# Tuning a minibinder against a Bacillota metallopeptidase family protein

The target is a metallopeptidase family protein from Bacillota, or possibly one domain of it.

Target sequence: MGAAEKEEPDPRPGAGRPLGEGRAMTFNRFVEAADRLASQIPEPLLEGLTGGIQVSREERQNPDDPPDVRILGEYITDPFLGAQIVLYHGSFRRLFAREPEEVWLEELAITLRHELRHHLETRAGLSDLDREDMEELQRLWDEWLAITEGAVDEEEGGEAGDPAKLEP

Its site consists of a beta strand with neighbouring helices and loops. A 64-residue minibinder lays its own first strand alongside the target's.

Starting binder: MGLWELLPDGRNARFSAAYRAVLTPDGRVKRPRDEEWRLRVRDEERVFDSFPALRAYLRELARR

Co-folded model of the target and the binder:
């Protein structure tokens, strides 16, 4: 009935498309997708991210995490390199190898938003940003979320000035 | 005063936050709800479940 994975044969010559590898996003396509998403970020949100947004081939794990956990992205602050975001293609490949490209893109956007939120938390918590600056950053963040989440309508009830409100 | 002025050895001090995900046996991906921040100073690493906790620790170090 279905073309389930339990069936090994190609049903007919020249009919089926290869499954496996054609669904996984290559490293180069992953870099392109990350660059496209990053280009949409309002510049004031990127202030202080001197190490930029990096893409790594690594499958990233912490040794003390459970063995089936992978790190999709990291926000890293270093006294010499500054702040940076790293996105781990190897971890994405491990977790999303069987997912269509649309899922990869959605997950990549989610990951980047999480890491950028950490950058904003750090700026808010470790610098003397005034209330007006915080309100502007919140507005730009909300605008960017609307763009990266797709067909999301304008929200009722705006809120300003609180880093805890950066999450939808 | 900046964060890096709080740490006695800036060369070996860094902190990070990771976005983690889990592949369950049934092929679904789940994400832990808790945040994880890691601070590394020299060869020691400390883990915090929130940025405010990390910040409080950094401020304590600065008071020395």
């Amino acid at each position: 009935m279905g073309a389930a994975e339990k069936e090994e044969p190609d049903p007919r010559p020249g009919a089926g498309r290869p499954l496996g590898e054609g669904r996984a996003m290559t490293f180069n396509r992953f870099v392109e997708a990350a660059d496209r998403l990053a280009s949409q970020i309002p510049e004031p949100l990127l202030e202080g991210l001197t190490g930029g947004i990096q893409v790594s081939r690594e499958e990233r794990q912490n040794p003390d995490d459970p063995p089936d956990v992978r790190i999709l992205g990291e926000y890293i602050t270093d006294p010499f390199l500054g702040a940076q975001i790293v996105l781990y293609h190897g971890s994405f490949r491990r977790l999303f190898a069987r997912e269509p490209e649309e899922v990869w893109l959605e997950e990549l956007a989610i990951t980047l938003r999480h890491e950028l939120r950490h950058h904003l938390e750090t700026r808010a918590g470790l610098s003397d940003l005034d209330r007006e600056d915080m309100e502007e950053l919140q507005r730009l963040w909300d605008e960017w979320l609307a763009i990266t989440e797709g067909a999301v309508d304008e929200e009722e009830g705006g809120e300003a000035g609180d880093p805890a409100k950066l999450e939808p | 005063m900046g964060l890096w002025e709080l740490l006695p050895d800036g060369r070996n001090a860094r902190f990070s936050a990771a976005y983690r995900a889990v592949l369950t046996p049934d092929g679904r991906v789940k994400r832990p709800r808790d945040e994880e921040w890691r601070l590394r100073v020299r060869d020691e690493e400390r883990v915090f479940d929130s940025f405010p906790a990390l910040r409080a620790y950094l401020r304590e170090l600065a008071r020395r």

All structures and binding changes described here are computational predictions, not laboratory observations. Each step makes one replacement in the current lead, the best design so far.

## S16N

What happens to binding if S16N is introduced? Predicted binding falls sharply, and the starting design remains the lead.

Ser16, in the binder's first strand, rests against target Ile76. Asparagine keeps that contact and adds a hydrogen bond to target Glu74, while binder Phe15 loses touch with target Leu126. Asparagine is generally a poor strand former, which may outweigh the new bond.

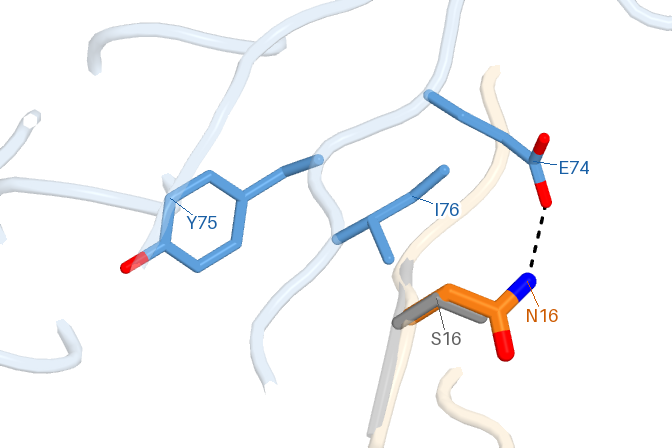
S16N beside target Glu74, Tyr75 and Ile76, with the old side chain in gray, the new one in orange and target residues in blue. Dashes in these pictures mark polar contacts in a single prediction; the text follows the consensus of the predictions, so the two can differ.

## P8Q

Is P8Q a gain or a loss for binding? The prediction is a gain, and this variant becomes the current lead.

Pro8, in the binder's first helix, has no lasting contact with the target, whereas glutamine reaches target Pro79. Binder Phe15 gains a backbone hydrogen bond to target Thr77, though binder Arg55 loses contact with target Leu126. The benefit could come from the new contacts or from relieving the helix of a rigid proline.

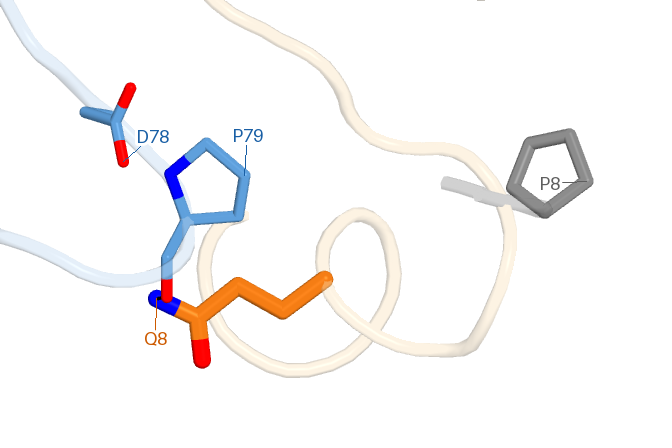
P8Q near target Asp78 and Pro79, with the old binder laid onto the new pose.

## Y19P

How is the outcome of Y19P best described? Modelled binding is severely impaired, so the replacement is dropped.

In the binder's first strand, Tyr19 makes backbone hydrogen bonds with target Leu72, Gly73 and Glu115, and lies against Leu72, Ile110, Thr111 and His114. Proline touches target Gly73, His114 and Glu115 but makes none of those bonds. Lacking an amide hydrogen, it probably breaks the pairing between the strands. Binder Glu35 also loses a salt bridge to target Arg117.

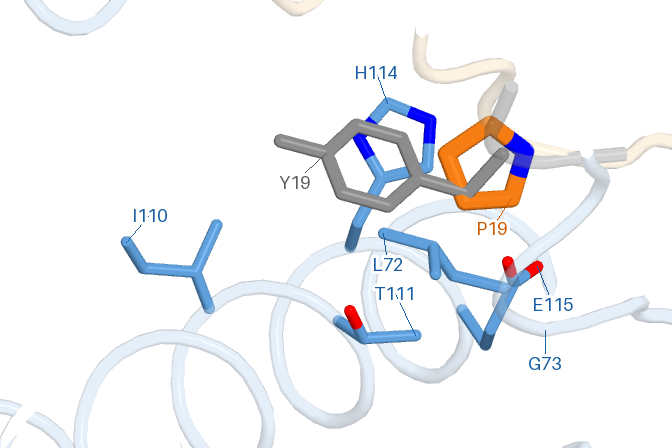
Y19P among target Leu72, Gly73, Ile110, Thr111, His114 and Glu115.

## Y19A

Does Y19A compromise binding relative to the current lead? No, it is a predicted improvement and is carried forward.

Alanine gives up tyrosine's packing against target Leu72, Ile110 and Thr111, but preserves the backbone hydrogen bonds and fits against Gly73 and His114. Binder Arg31 now contacts target Ile110 and forms hydrogen bonds with Thr111 and the backbone of Glu107. Removing the ring seems to let this arginine settle against the target helix while the strands stay paired.

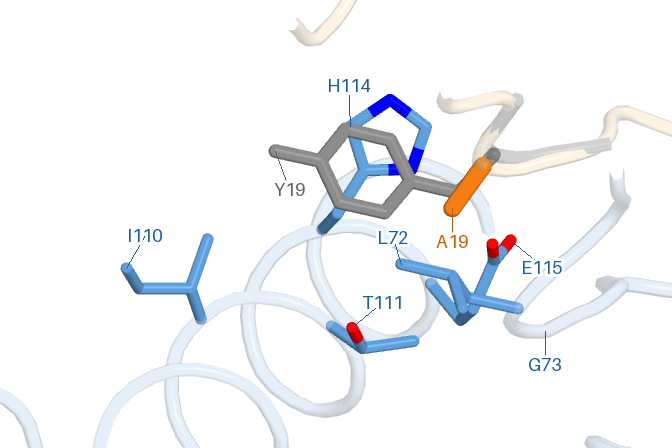
Y19A among target Leu72, Gly73, Ile110, Thr111, His114 and Glu115.

## A19G

Suppose A19G comes next: what happens to binding? Computed binding stays put, and the lead keeps Ala19.

Glycine loses the packing against target Gly73 and His114, yet retains the backbone bonds to Leu72, Gly73 and Glu115. Together, the variants at this position suggest that the backbone matters more than side-chain packing.

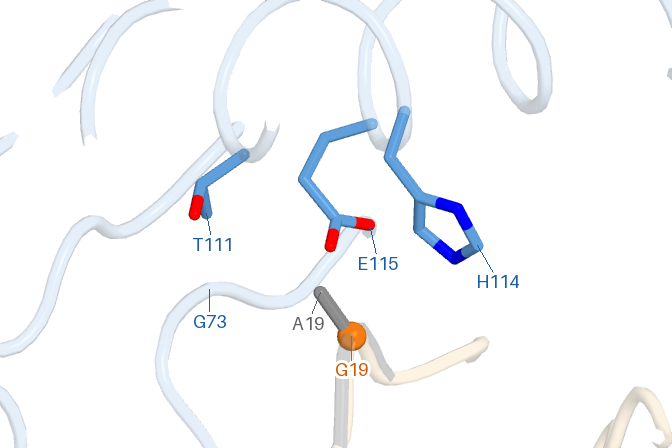
A19G beside target Gly73, Thr111, His114 and Glu115.

## A17V

Does A17V count as a gain or a loss? It is a predicted gain, and valine joins the current lead.

Ala17, in the binder's first strand, pairs with the backbone of target Tyr75 and touches His118. Valine does both and also nestles against Tyr75. Its branched, nonpolar side chain suits a strand and plausibly fills the space by these rings better. Elsewhere, binder Glu35 gains a hydrogen bond to target His114, while binder Phe15 loses its added bond to target Thr77.

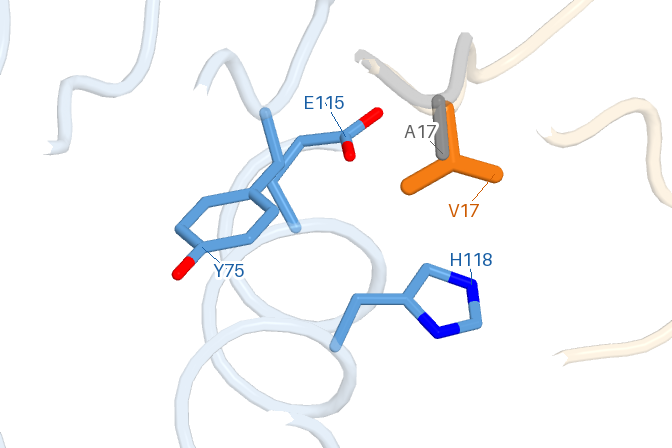
A17V with target Tyr75, Glu115 and His118.

## A21S

What is the binding outcome of A21S? Predicted binding is greatly impaired, and Ala21 stays.

At this first-strand position, both residues pair with the backbone of target Arg70 and sit against Leu72. The losses appear elsewhere: binder Trp4 and Val22 lose contact with target Thr77 and Asp68 respectively, and binder Arg31 loses its bond to the backbone of target Glu107. The local contacts do not explain the drop, though placing a hydroxyl against nonpolar leucine may be costly.

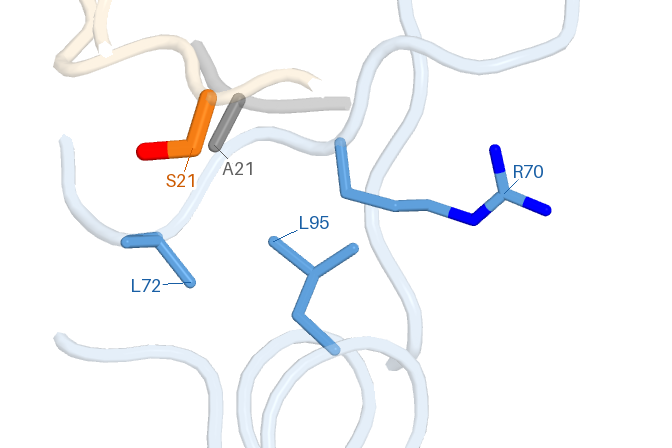
A21S near target Arg70, Leu72 and Leu95.

## V22E

Does V22E weaken binding? No, the variant is predicted to match the current lead, which stays unchanged.

Val22, late in the binder's first strand, leans on target Asp68 and Val69. Glutamate keeps only the Val69 contact, while binder Phe15 regains a backbone bond to target Thr77. The position appears to tolerate a charge, perhaps because the carboxylate can reach water.

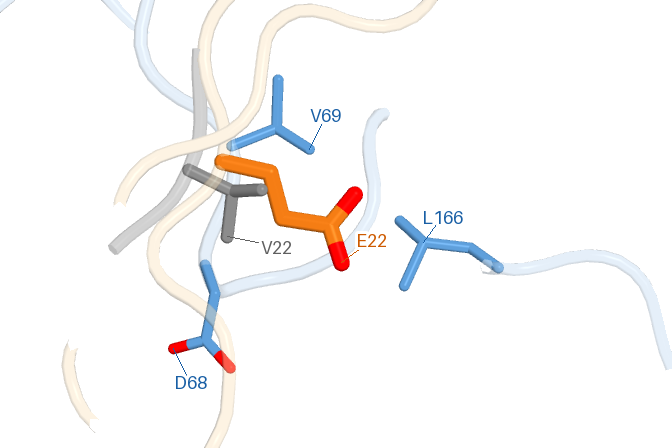
V22E with target Asp68, Val69 and Leu166.

## N12G

How does binding respond to N12G? It holds steady in the model, and the replacement is not kept.

Asn12, in a binder loop, lies against target Phe80; glycine only grazes Pro79. Binder Gln8 loses its contact with target Pro79, and binder Glu35 gains packing against target His114. The contacts with this target loop seem dispensable.

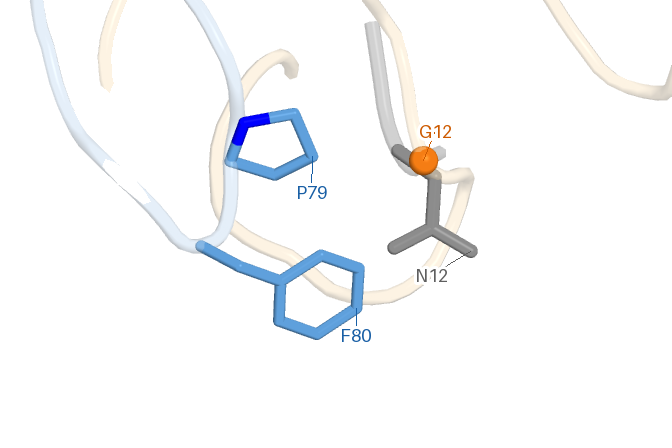
N12G beside target Pro79 and Phe80.

## E36R

Would E36R be a gain or a loss? By the prediction it is a wash, so Glu36 remains.

This binder loop glutamate sits near the similarly charged target Asp65. Arginine turns that repulsion into salt bridges with target Asp64 and Asp65. The contacts look more favourable than the outcome, possibly because water and loop motion weaken such charge pairs.

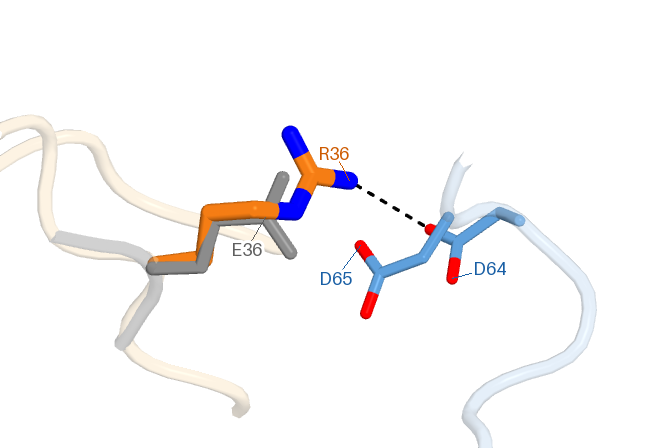
E36R near target Asp64 and Asp65.

## G2N

How should the effect of G2N be characterised? Computed binding is essentially unchanged, and the lead keeps glycine.

Gly2, in the loop at the binder's beginning, just brushes target Leu126 and Ser127. Asparagine makes steadier contact with Ser127, but this small addition near the chain's end apparently contributes little.

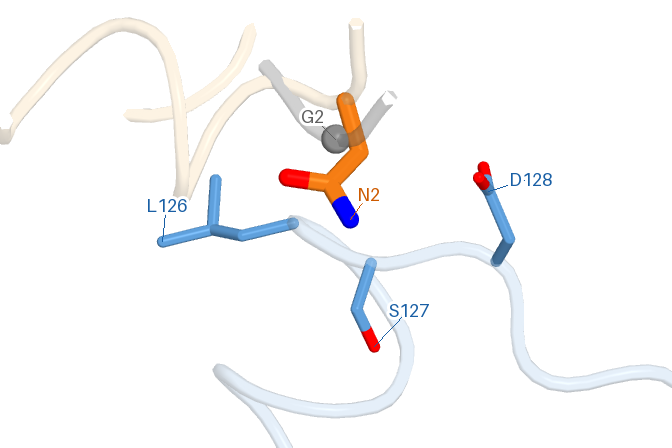
G2N beside target Leu126, Ser127 and Asp128.

## L23E

Is binding compromised by L23E? No, it is expected to be about the same, and Leu23 is retained.

At the end of the binder's first strand, leucine has only glancing contact with target Asp68, Arg94 and Leu95. Glutamate likewise skims Asp68 and Leu95. Neither engages firmly, which probably explains why such different side chains fare alike.

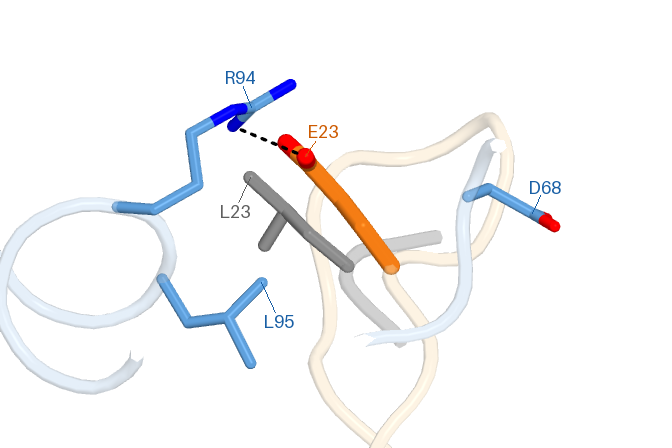
L23E with target Asp68, Arg94 and Leu95.

## S16Q

What does introducing S16Q do to binding? Predicted binding stays level, so serine remains.

Glutamine keeps serine's contact with target Ile76 and adds a hydrogen bond to Glu74, just as asparagine does. That bond brings no net benefit in either case. Glutamine's greater ease in a strand may explain why it avoids asparagine's penalty, although the two replacements are made in different leads.

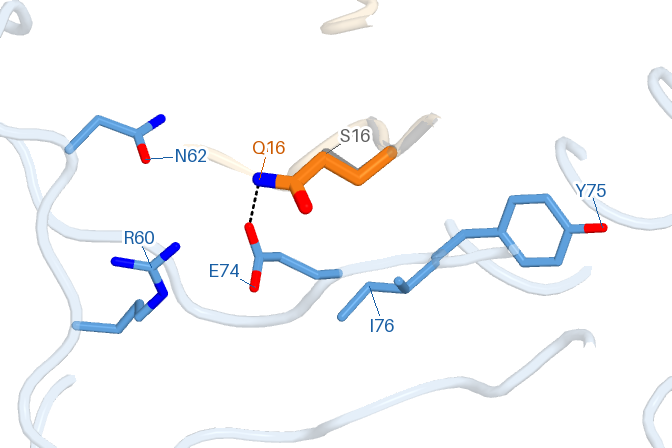
S16Q among target Arg60, Asn62, Glu74, Tyr75 and Ile76.

## Q8I

Does binding gain or lose from Q8I? Seemingly neither, according to the model, and Gln8 stays.

Isoleucine gives up the first helix's contact with target Pro79. Binder Trp4 loses packing against target Leu126, while binder Phe15 gains a backbone bond to target Thr77. Since the Pro79 contact can go without a net cost, the earlier gain from P8Q may owe more to removing proline than to adding glutamine.

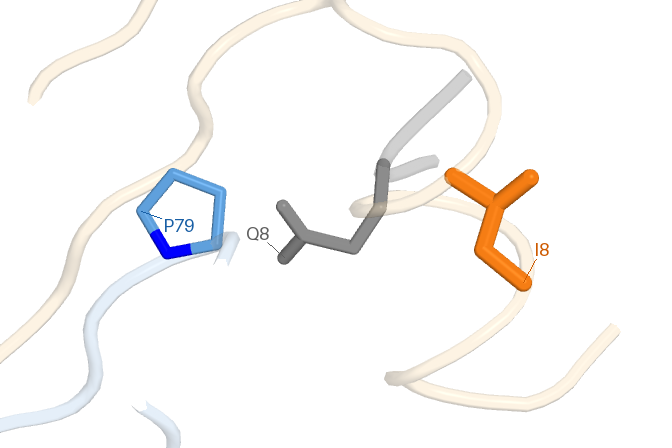
Q8I near target Pro79.

## A18R

What outcome does A18R produce? Modelled binding is impaired, and the replacement is discarded.

Ala18, midway along the binder's first strand, touches target Ile71. Arginine keeps this contact and forms a salt bridge with target Glu74, but also approaches the positive charge of target Arg60. Binder Arg38 loses contact with target Asn62. Repulsion and crowding may outweigh both the bridge and gains elsewhere, such as a backbone bond from binder Gly2 to target Asp128.

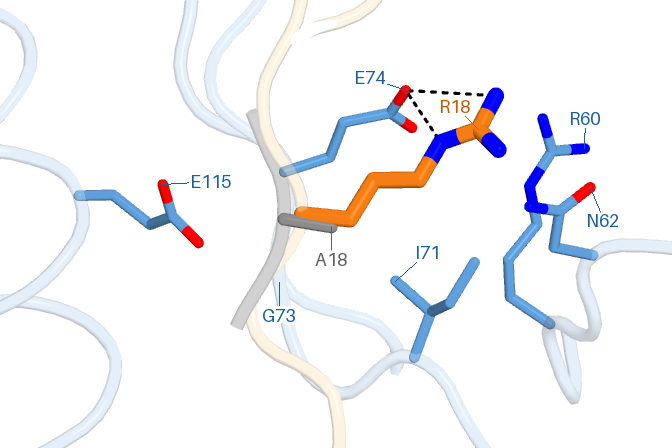
A18R among target Arg60, Asn62, Ile71 and Glu74.

## W4D

Does W4D set binding back? No, its predicted binding matches the current lead, which keeps Trp4.

In the binder's first helix, tryptophan rests on target Thr77 and Leu126 and shares a backbone hydrogen bond with Leu126. Aspartate makes no persistent contact. Binder Gln8 and Leu58 also part from target Pro79 and Leu126 respectively, while binder Glu35 gains packing against target His114. The contacts do not explain the even result; this helix may simply contribute little.

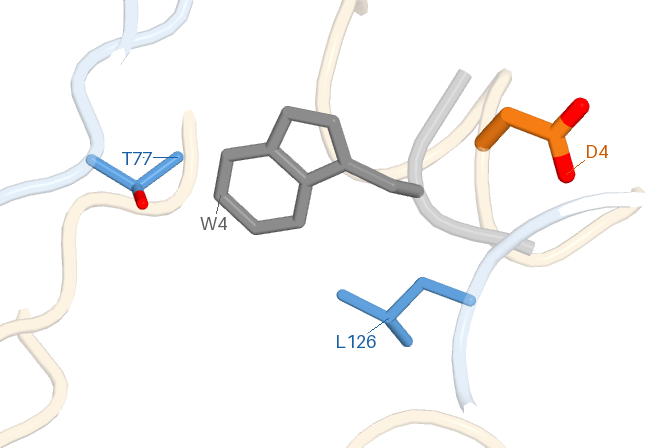
W4D beside target Thr77 and Leu126.

## The final design

The best design carries P8Q/A17V/Y19A. It is predicted to bind far better than the start, and its interface is modelled with confidence.

Final binder: MGLWELLQDGRNARFSVAARAVLTPDGRVKRPRDEEWRLRVRDEERVFDSFPALRAYLRELARR

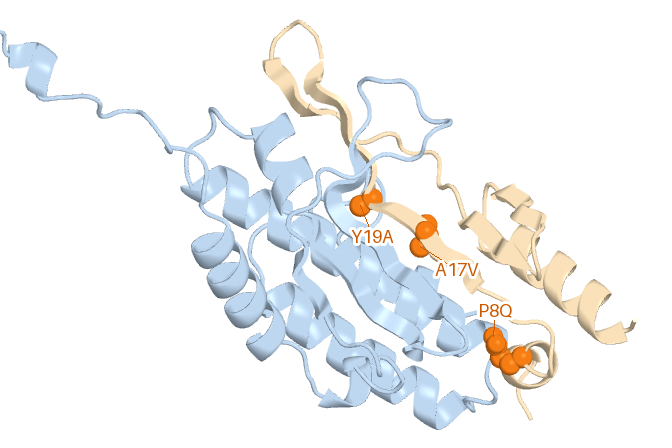
The final complex, with the target in pale blue, the binder in pale orange and side chains that differ from the start as orange spheres.

## What this target wants from a binder

The predictions favour an unbroken strand pairing, with binder positions 15, 17, 19 and 21 bonding to the target backbone from Thr77 back to Arg70. They prefer valine to alanine at 17, against target Tyr75 and His118. Position 19 does best with alanine or glycine, apparently leaving room for binder Arg31, and 21 favours alanine over polar serine. Around this strand, binder Phe15 and Phe51 cover target Thr122 and Leu126, and binder Val29 meets target Leu95 and Phe96, though no step tests these side chains.

The predictions disfavour proline at binder positions 8 and 19, asparagine at 16, arginine at 18 and serine at 21. Positions 2, 4, 12, 22, 23 and 36 tolerate the replacements tried. An extra hydrogen bond or salt bridge does not reliably improve computed binding, which seems to depend more on intact backbone pairing and side chains sized to fit.